Mutating a nanobody against a WWE domain-containing protein

The starting design is a nanobody that rests on loops and strands of its target, a WWE domain-containing protein from unclassified Rotaria. Structures and outcomes here are computed, not measured: each effect comes from comparing the scores of predicted interfaces.

Target sequence: MSGNPQWFWNASSDPFSKSEPPTWTPYSLADNAKIESAFQKGDTKVQLGNYVIHIRDHMQVNQNDFTRQRPIKRVE

Starting nanobody: QVQLQESGGGLVQAGGSLRLSCAASGRTVSDFAMGWYRQAPGKERELVATIGRGGVIFYADSVRGRFTIARDNAKNTVYLQMNSLNPEDTAVYYCNAKYPNARLPPPEEYWGQGTQVTVSS

Predicted complex (target, then binder):
């Protein structure tokens, strides 16, 4: 049983590469709490500054350029 | 290097439908975030729809519910199904491919030459 779920985003230069290993970077304490709160409430999205987190799609999306997307994950 | 060729534009009456195609060559469409943009005379080019490499789709508010973007990897083609067209949809429609490979640098970006859509009342 995990006490503190942590959300990560893939900071790799090509986050969809099959050959480049992912670079899982934790969200800040404040951002993590926002994502986790939205997740527990069943929200589909949460805004983090210039990014929108698509919770069900497991994706961070740049609000100013929707083509810039990065996988996220949750670890309990 | 990818090359993009749009097709499927034309003249259609208001309330009608068109399907635009964007055929890619040189590289596969799955390597890119793919998008459709449009530019009406005297206006800036604007985003219509995108599908990211992760599959998250976005639509401009003006087209949401009427337009559908789809990617067909087997045909190396991206489509824009446009329903319930109105005269304000009249524009040149451009296909765009972006390789968003880094947080900071500008991505590689490629454009087609465009296809005219004209919606008459």
């Amino acid at each position: 049983m995990s006490g503190n779920p942590q959300w990560f985003w893939n900071a790799s230069s090509d986050p969809f590469s099959k050959s480049e290993p992912p670079t899982w970077t934790p969200y800040s304490l404040a951002d993590n709490a926002k994502i986790e709160s939205a997740f527990q409430k069943g929200d589909t999205k949460v805004q983090l500054g210039n990014y929108v987190i698509h919770i069900r799609d497991h994706m961070q999306v740049n609000q100013n350029d929707f083509t810039r997307q990065r996988p996220i994950k949750r670890v309990e | 290097q990818v090359q993009l060729q749009e097709s499927g534009g034309g003249l259609v009456q208001a309330g009608g439908s068109l399907r635009l195609s964007c055929a890619a060559s040189g590289r596969t469409v799955s390597d890119f975030a793919m998008g459709w943009y449009r530019q009406a005379p005297g206006k800036e080019r604007e985003l219509v729809a995108t599908i990211g490499r992760g599959g998250v789709i976005f639509y401009a508010d003006s087209v949401r519910g009427r337009f559908t973007i789809a990617r067909d990897n087997a045909k190396n083609t991206v489509y824009l199904q446009m329903n319930s067209l109105n005269p304000e949809d009249t524009a040149v429609y451009y296909c765009n491919a972006k390789y968003p490979n880094a947080r900071l640098p500008p991505p590689e970006e490629y454009w087609g030459q465009g296809t005219q859509v004209t919606v008459s009342s």

Numbering is sequential along each chain, with no antibody scheme. From the binder's CDR2 loop, V56 lies against target H54, D57, M59, V61 and Q69, while R53 forms a salt bridge with target D14 and touches target F16. Binder F58 and L47 meet target F66, and binder A33 and T50 meet target T67. From CDR3, K98 pairs with target D65, and Y99 hydrogen-bonds to target D14. Each trial is compared with the working design, the best one so far.

Trial 1. What happens with G54W and V56H together in CDR2? Binder G54 grazes target F16, M59 and Q69, and binder V56 covers the patch around target M59 and V61.

Prediction: The variant ranks worse and is dropped. It cannot be placed on the target with confidence. Either ring may crowd the loop, but their effects cannot be separated.

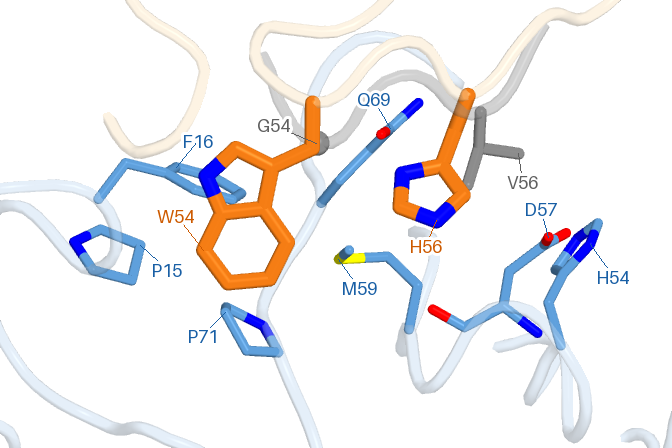
G54W and V56H laid onto the earlier design's pose near target F16, M59 and Q69, with old side chains gray, new ones orange and target residues blue. Each close-up shows one of several predicted models, with close polar atoms joined by dashes; the text goes by what most predictions agree on, which may be fewer bonds.

Trial 2. How does G52S fare? This CDR2 glycine only brushes target Q69.

Prediction: It is inferior by the score and is set aside. No reliable pose emerges. Serine may need more room than is available, or disfavor a backbone shape that glycine allows.

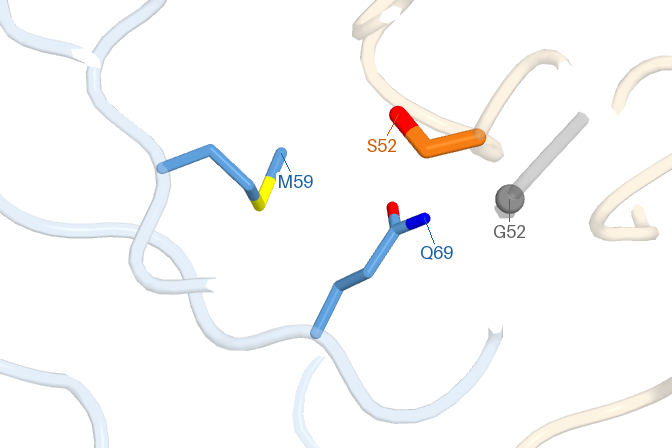
G52S beside target M59 and Q69.

Trial 3. What does G54N do, replacing the binder glycine that lightly touches target F16, M59 and Q69?

Prediction: It ranks worse, so the starting design stays. The binder's placement is again uncertain. With this mutation made alone, it seems that position 54 benefits from glycine's small size or flexibility.

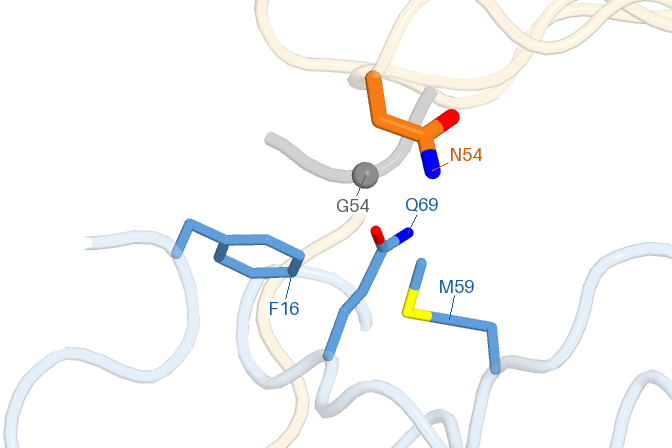
G54N near target F16, M59 and Q69.

Trial 4. What follows from V56I? The binder's valine touches target H54, D57, M59, V61 and Q69, with a backbone hydrogen bond to the last.

Prediction: V56I is superior by the score and enters the working design. Isoleucine keeps the same partners and the hydrogen bond. Its extra carbon probably fills the space over the nonpolar target residues M59 and V61 more fully.

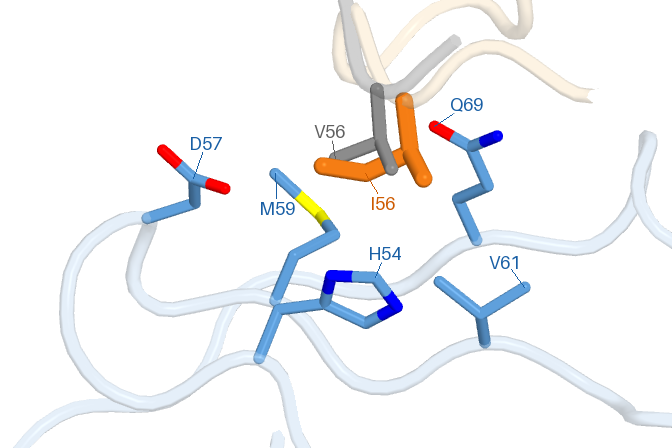
V56I among target H54, D57, M59, V61 and Q69.

Trial 5. What about K98Q and P100H in CDR3? In the current working design, K98 has no consistent partner, and P100 rests against target T67.

Prediction: The pair ranks far better, and both mutations are kept. Binder H100 hydrogen-bonds to target T67 and lies against it and target R68, while Q98 only grazes target T67. Binder N101 and A102 now touch target S13, with A102 adding a hydrogen bond between backbones. The loop appears to settle more closely on the target, though neither mutation can be credited alone.

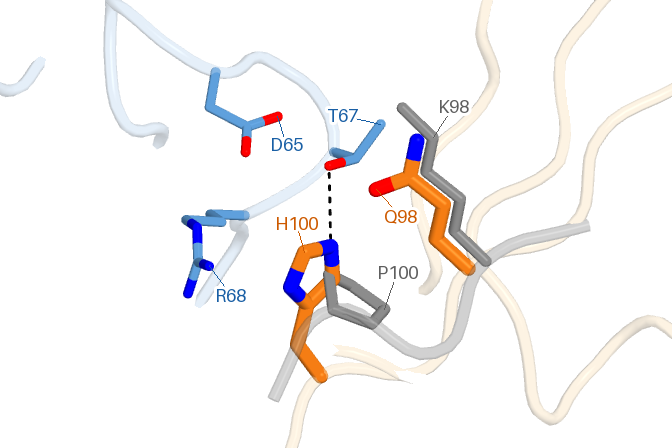
K98Q and P100H near target D65, T67 and R68.

Trial 6. How does H100Y compare? The binder's histidine touches target T67 and R68 and hydrogen-bonds to the threonine.

Prediction: The ranking is about level, and H100 stays. Tyrosine keeps only the contact with target R68. A larger ring against the arginine may offset the lost hydrogen bond.

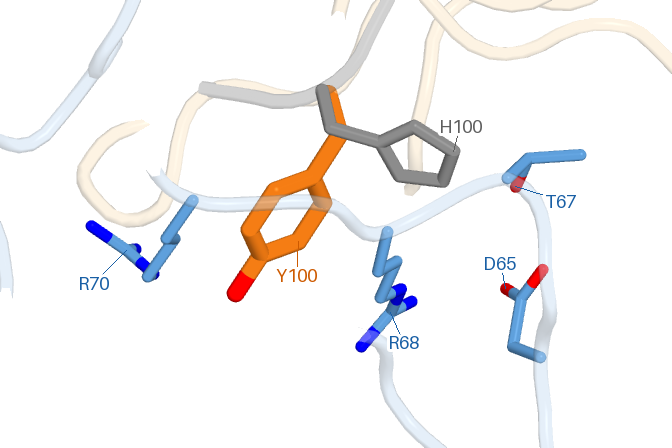
H100Y near target T67, R68 and R70.

Trial 7. What comes of R103G? This CDR3 arginine leans on target S13 and hydrogen-bonds to it.

Prediction: The score is essentially unchanged, and the working design keeps R103. Glycine scarcely reaches target S13, which suggests that the arginine's contacts contribute little overall.

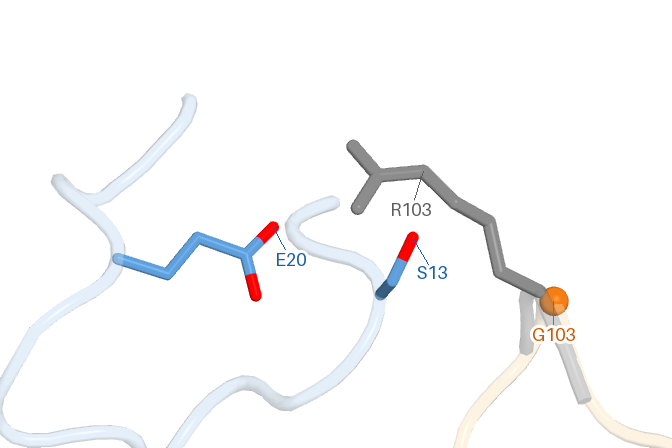
R103G with target S13 and E20.

Trial 8. How do Q98K and Y99S fare together? Binder Q98 just brushes target T67, while binder Y99 rests on target D14 and hydrogen-bonds to it.

Prediction: The pair is inferior by the score and is discarded. K98 forms a salt bridge with target D65, but S99 has no lasting contact, and binder N101 leaves target S13. Losing the tyrosine is a plausible cause, although the lysine could share the blame.

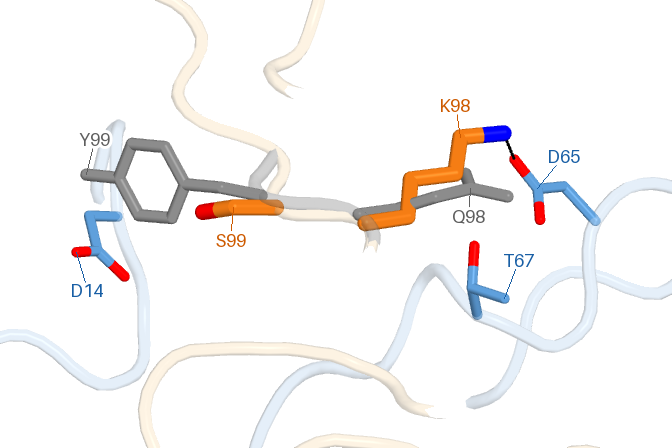
Q98K and Y99S near target D14, D65 and T67.

Trial 9. What does P106S do at a CDR3 position with no regular target contact?

Prediction: It ranks better and joins the working design. Serine finds no regular partner either, so the contacts do not explain the gain. Removing proline's backbone constraint might let the loop sit more comfortably.

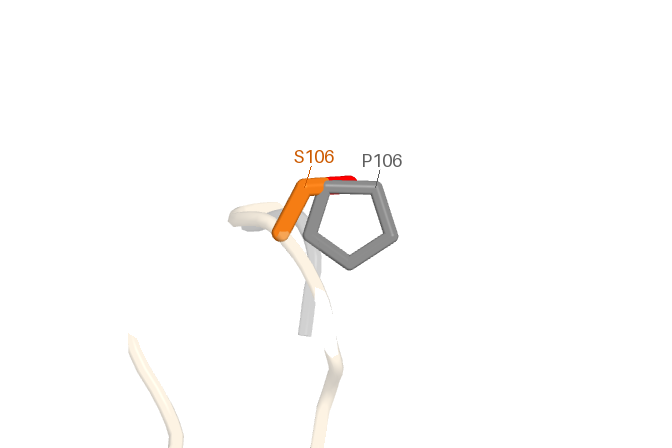
P106S, with no target residue close enough to be drawn.

Trial 10. What happens with H100E, which puts an acid in place of the binder ring that touches target T67 and R68?

Prediction: The variant ranks worse, and histidine is retained. Glutamate lies against target R68 and forms a salt bridge with it, but the hydrogen bonds from binder positions 98 and 100 to target T67 disappear. Since tyrosine is tolerated here without that bond of its own, a ring seems to suit this spot better than a complementary charge.

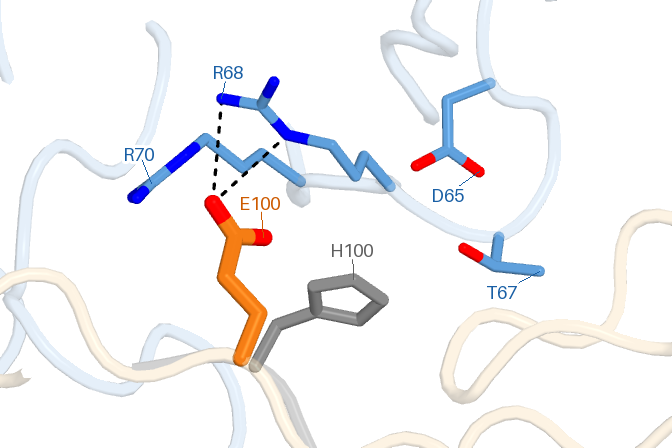
H100E near target T67, R68 and R70.

Trial 11. What is the effect of T28A with Y99R? T28, in CDR1, has no consistent partner, and binder Y99 touches and hydrogen-bonds to target D14.

Prediction: By the score the variant is inferior, and neither mutation is kept. A28 also lacks a partner, while R99 makes a salt bridge with target D14. A flexible charge pair may be a poor substitute for tyrosine's ring and hydroxyl, though an effect of T28A cannot be excluded.

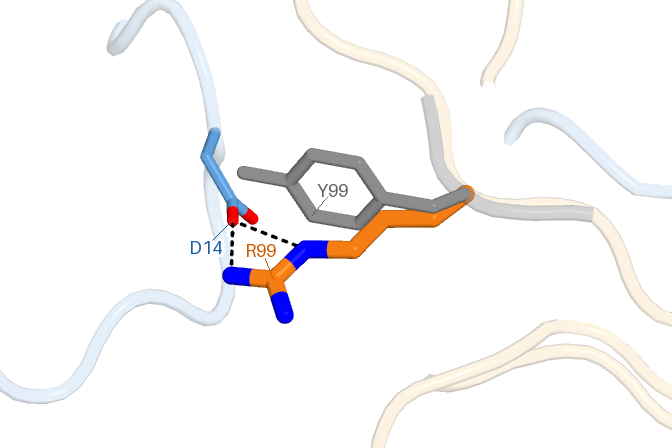
Y99R beside target D14.

Trial 12. How does N101V compare? This CDR3 asparagine sits against target S13.

Prediction: It ranks worse and is dropped. Valine touches target S13 and D14, and binder R103 gains a backbone hydrogen bond to that serine. However, binder Y99 no longer rests on target D14, and binder Q98 and H100 lose their hydrogen bonds to target T67. The branched side chain probably shifts its neighbors in the loop.

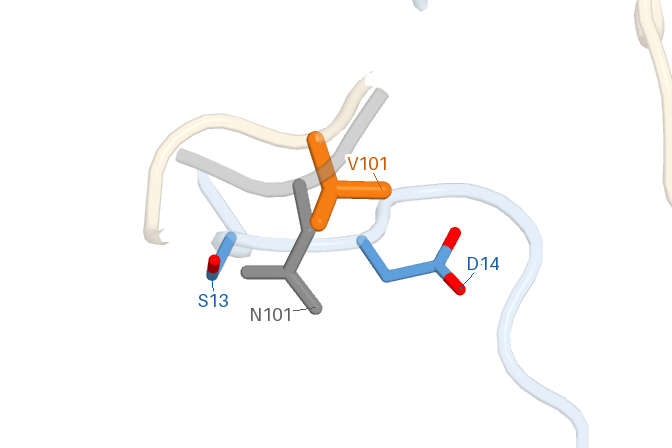
N101V beside target S13 and D14.

Trial 13. What about F58N, at the CDR2 phenylalanine that meets target F66?

Prediction: The two designs rank about equally, so F58 remains. Asparagine still touches target F66, although binder Q98 loses its hydrogen bond to target T67. Neither the ring nor that bond appears essential.

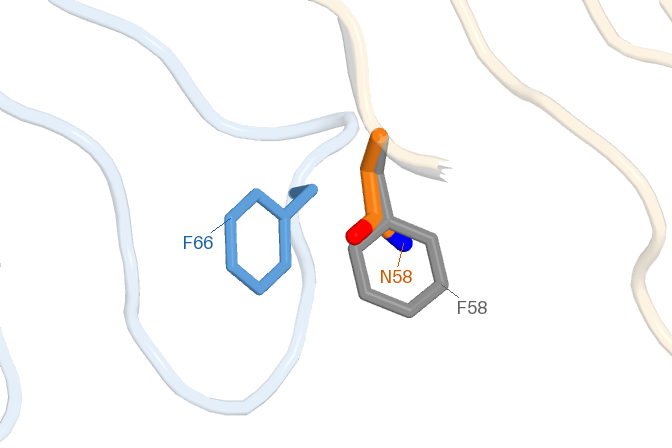
F58N beside target F66.

Trial 14. What follows from G55K? This CDR2 glycine hydrogen-bonds through its backbone to target Q69.

Prediction: The score holds about steady, and G55 stays. Lysine keeps the same bond and adds no contact, so its side chain probably points toward solvent.

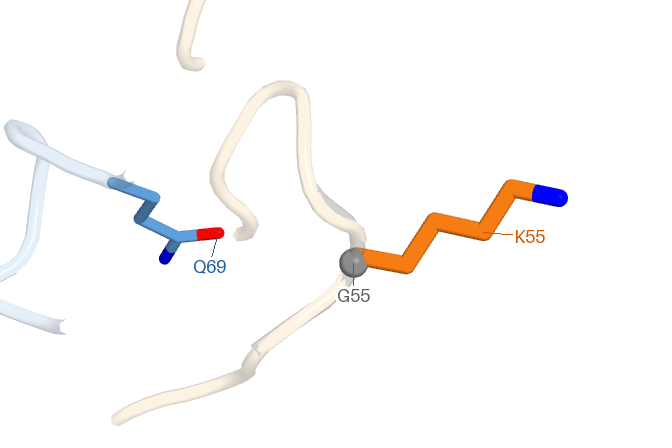
G55K beside target Q69.

Trial 15. How do G54W and A102T fare together? Binder G54 now makes a backbone hydrogen bond to target Q69, and binder A102 touches target S13 and bonds to it backbone to backbone.

Prediction: The variant ranks far worse and is rejected. It has no dependable pose from which to read contacts. Every tested variant that replaces G54 shares this problem, which casts suspicion on the tryptophan, but A102T may also contribute.

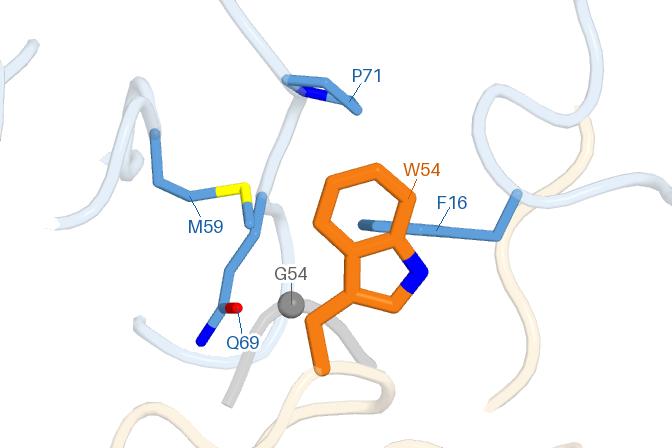
G54W near target F16, M59, Q69 and P71.

Trial 16. What does A33F do? This CDR1 alanine lies against target T67.

Prediction: It is far inferior by the score, so alanine stays. The ring reaches target F66, T67 and Q69. Binder L47 meets target F66, binder T50 moves there from target T67, and binder Q98 settles against that threonine. Meanwhile, binder G54 and G55 lose their backbone hydrogen bonds to target Q69. The added bulk probably wedges CDR2 out of position.

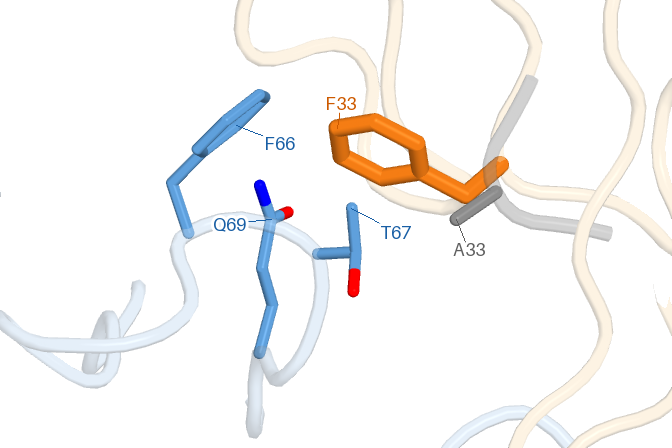
A33F near target F66, T67 and Q69.

Trial 17. What comes of A102Y? The binder's alanine touches target S13, and their backbones share a hydrogen bond.

Prediction: The mutation ranks worse and is not kept. Tyrosine preserves both interactions and also reaches target P15, R68 and R70. These contacts do not explain the decline, though fitting in the large ring might strain the loop.

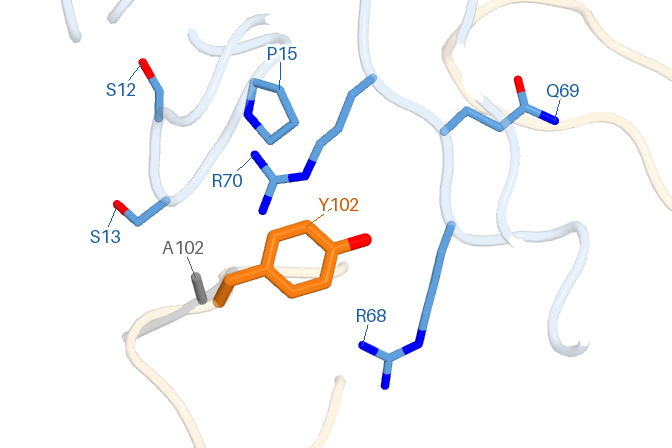
A102Y near target S13, P15, R68 and R70.

The best design overall carries V56I, K98Q, P100H and P106S. It ranks far better than the start, and its interface is predicted with confidence.

Final nanobody: QVQLQESGGGLVQAGGSLRLSCAASGRTVSDFAMGWYRQAPGKERELVATIGRGGIIFYADSVRGRFTIARDNAKNTVYLQMNSLNPEDTAVYYCNAQYHNARLPSPEEYWGQGTQVTVSS

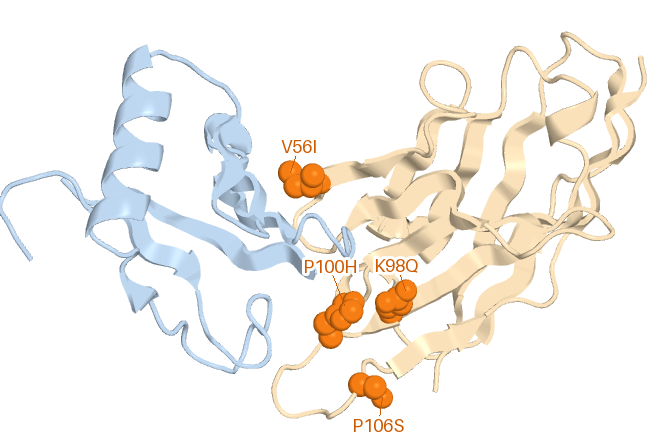
The whole final complex, with the target pale blue, the binder pale orange and the side chains that differ from the start as orange spheres.

Against this target, the predictions favor an interface carried mainly by CDR2 and CDR3. In CDR2, they favor a branched nonpolar side chain at 56, isoleucine over valine, to cover target M59 and V61. Glycine is preferred at binder position 54, within the stretch from 54 to 56 whose backbone hydrogen-bonds to target Q69. Nearby in CDR1, small alanine suits position 33. Binder R53 pairs with target D14, but no alternative is tested.

In CDR3, the favored design has tyrosine at 99 against target D14 and glutamine at 98 beside target T67, though neither position is tested alone. A ring at 100, histidine or tyrosine, suits target R68. Asparagine at 101 and alanine at 102 fit along target S13, and serine is preferred to proline at 106 without any lasting contact. Binder positions 55, 58 and 103 each tolerate the one substitution tried.

The predictions advise against replacing binder G54, placing large rings at 33 or 102, putting valine at 101, or trading the ring at 100 for an acid. An added salt bridge or a wider contact area does not ensure a better ranking, particularly when existing hydrogen bonds are lost along the way.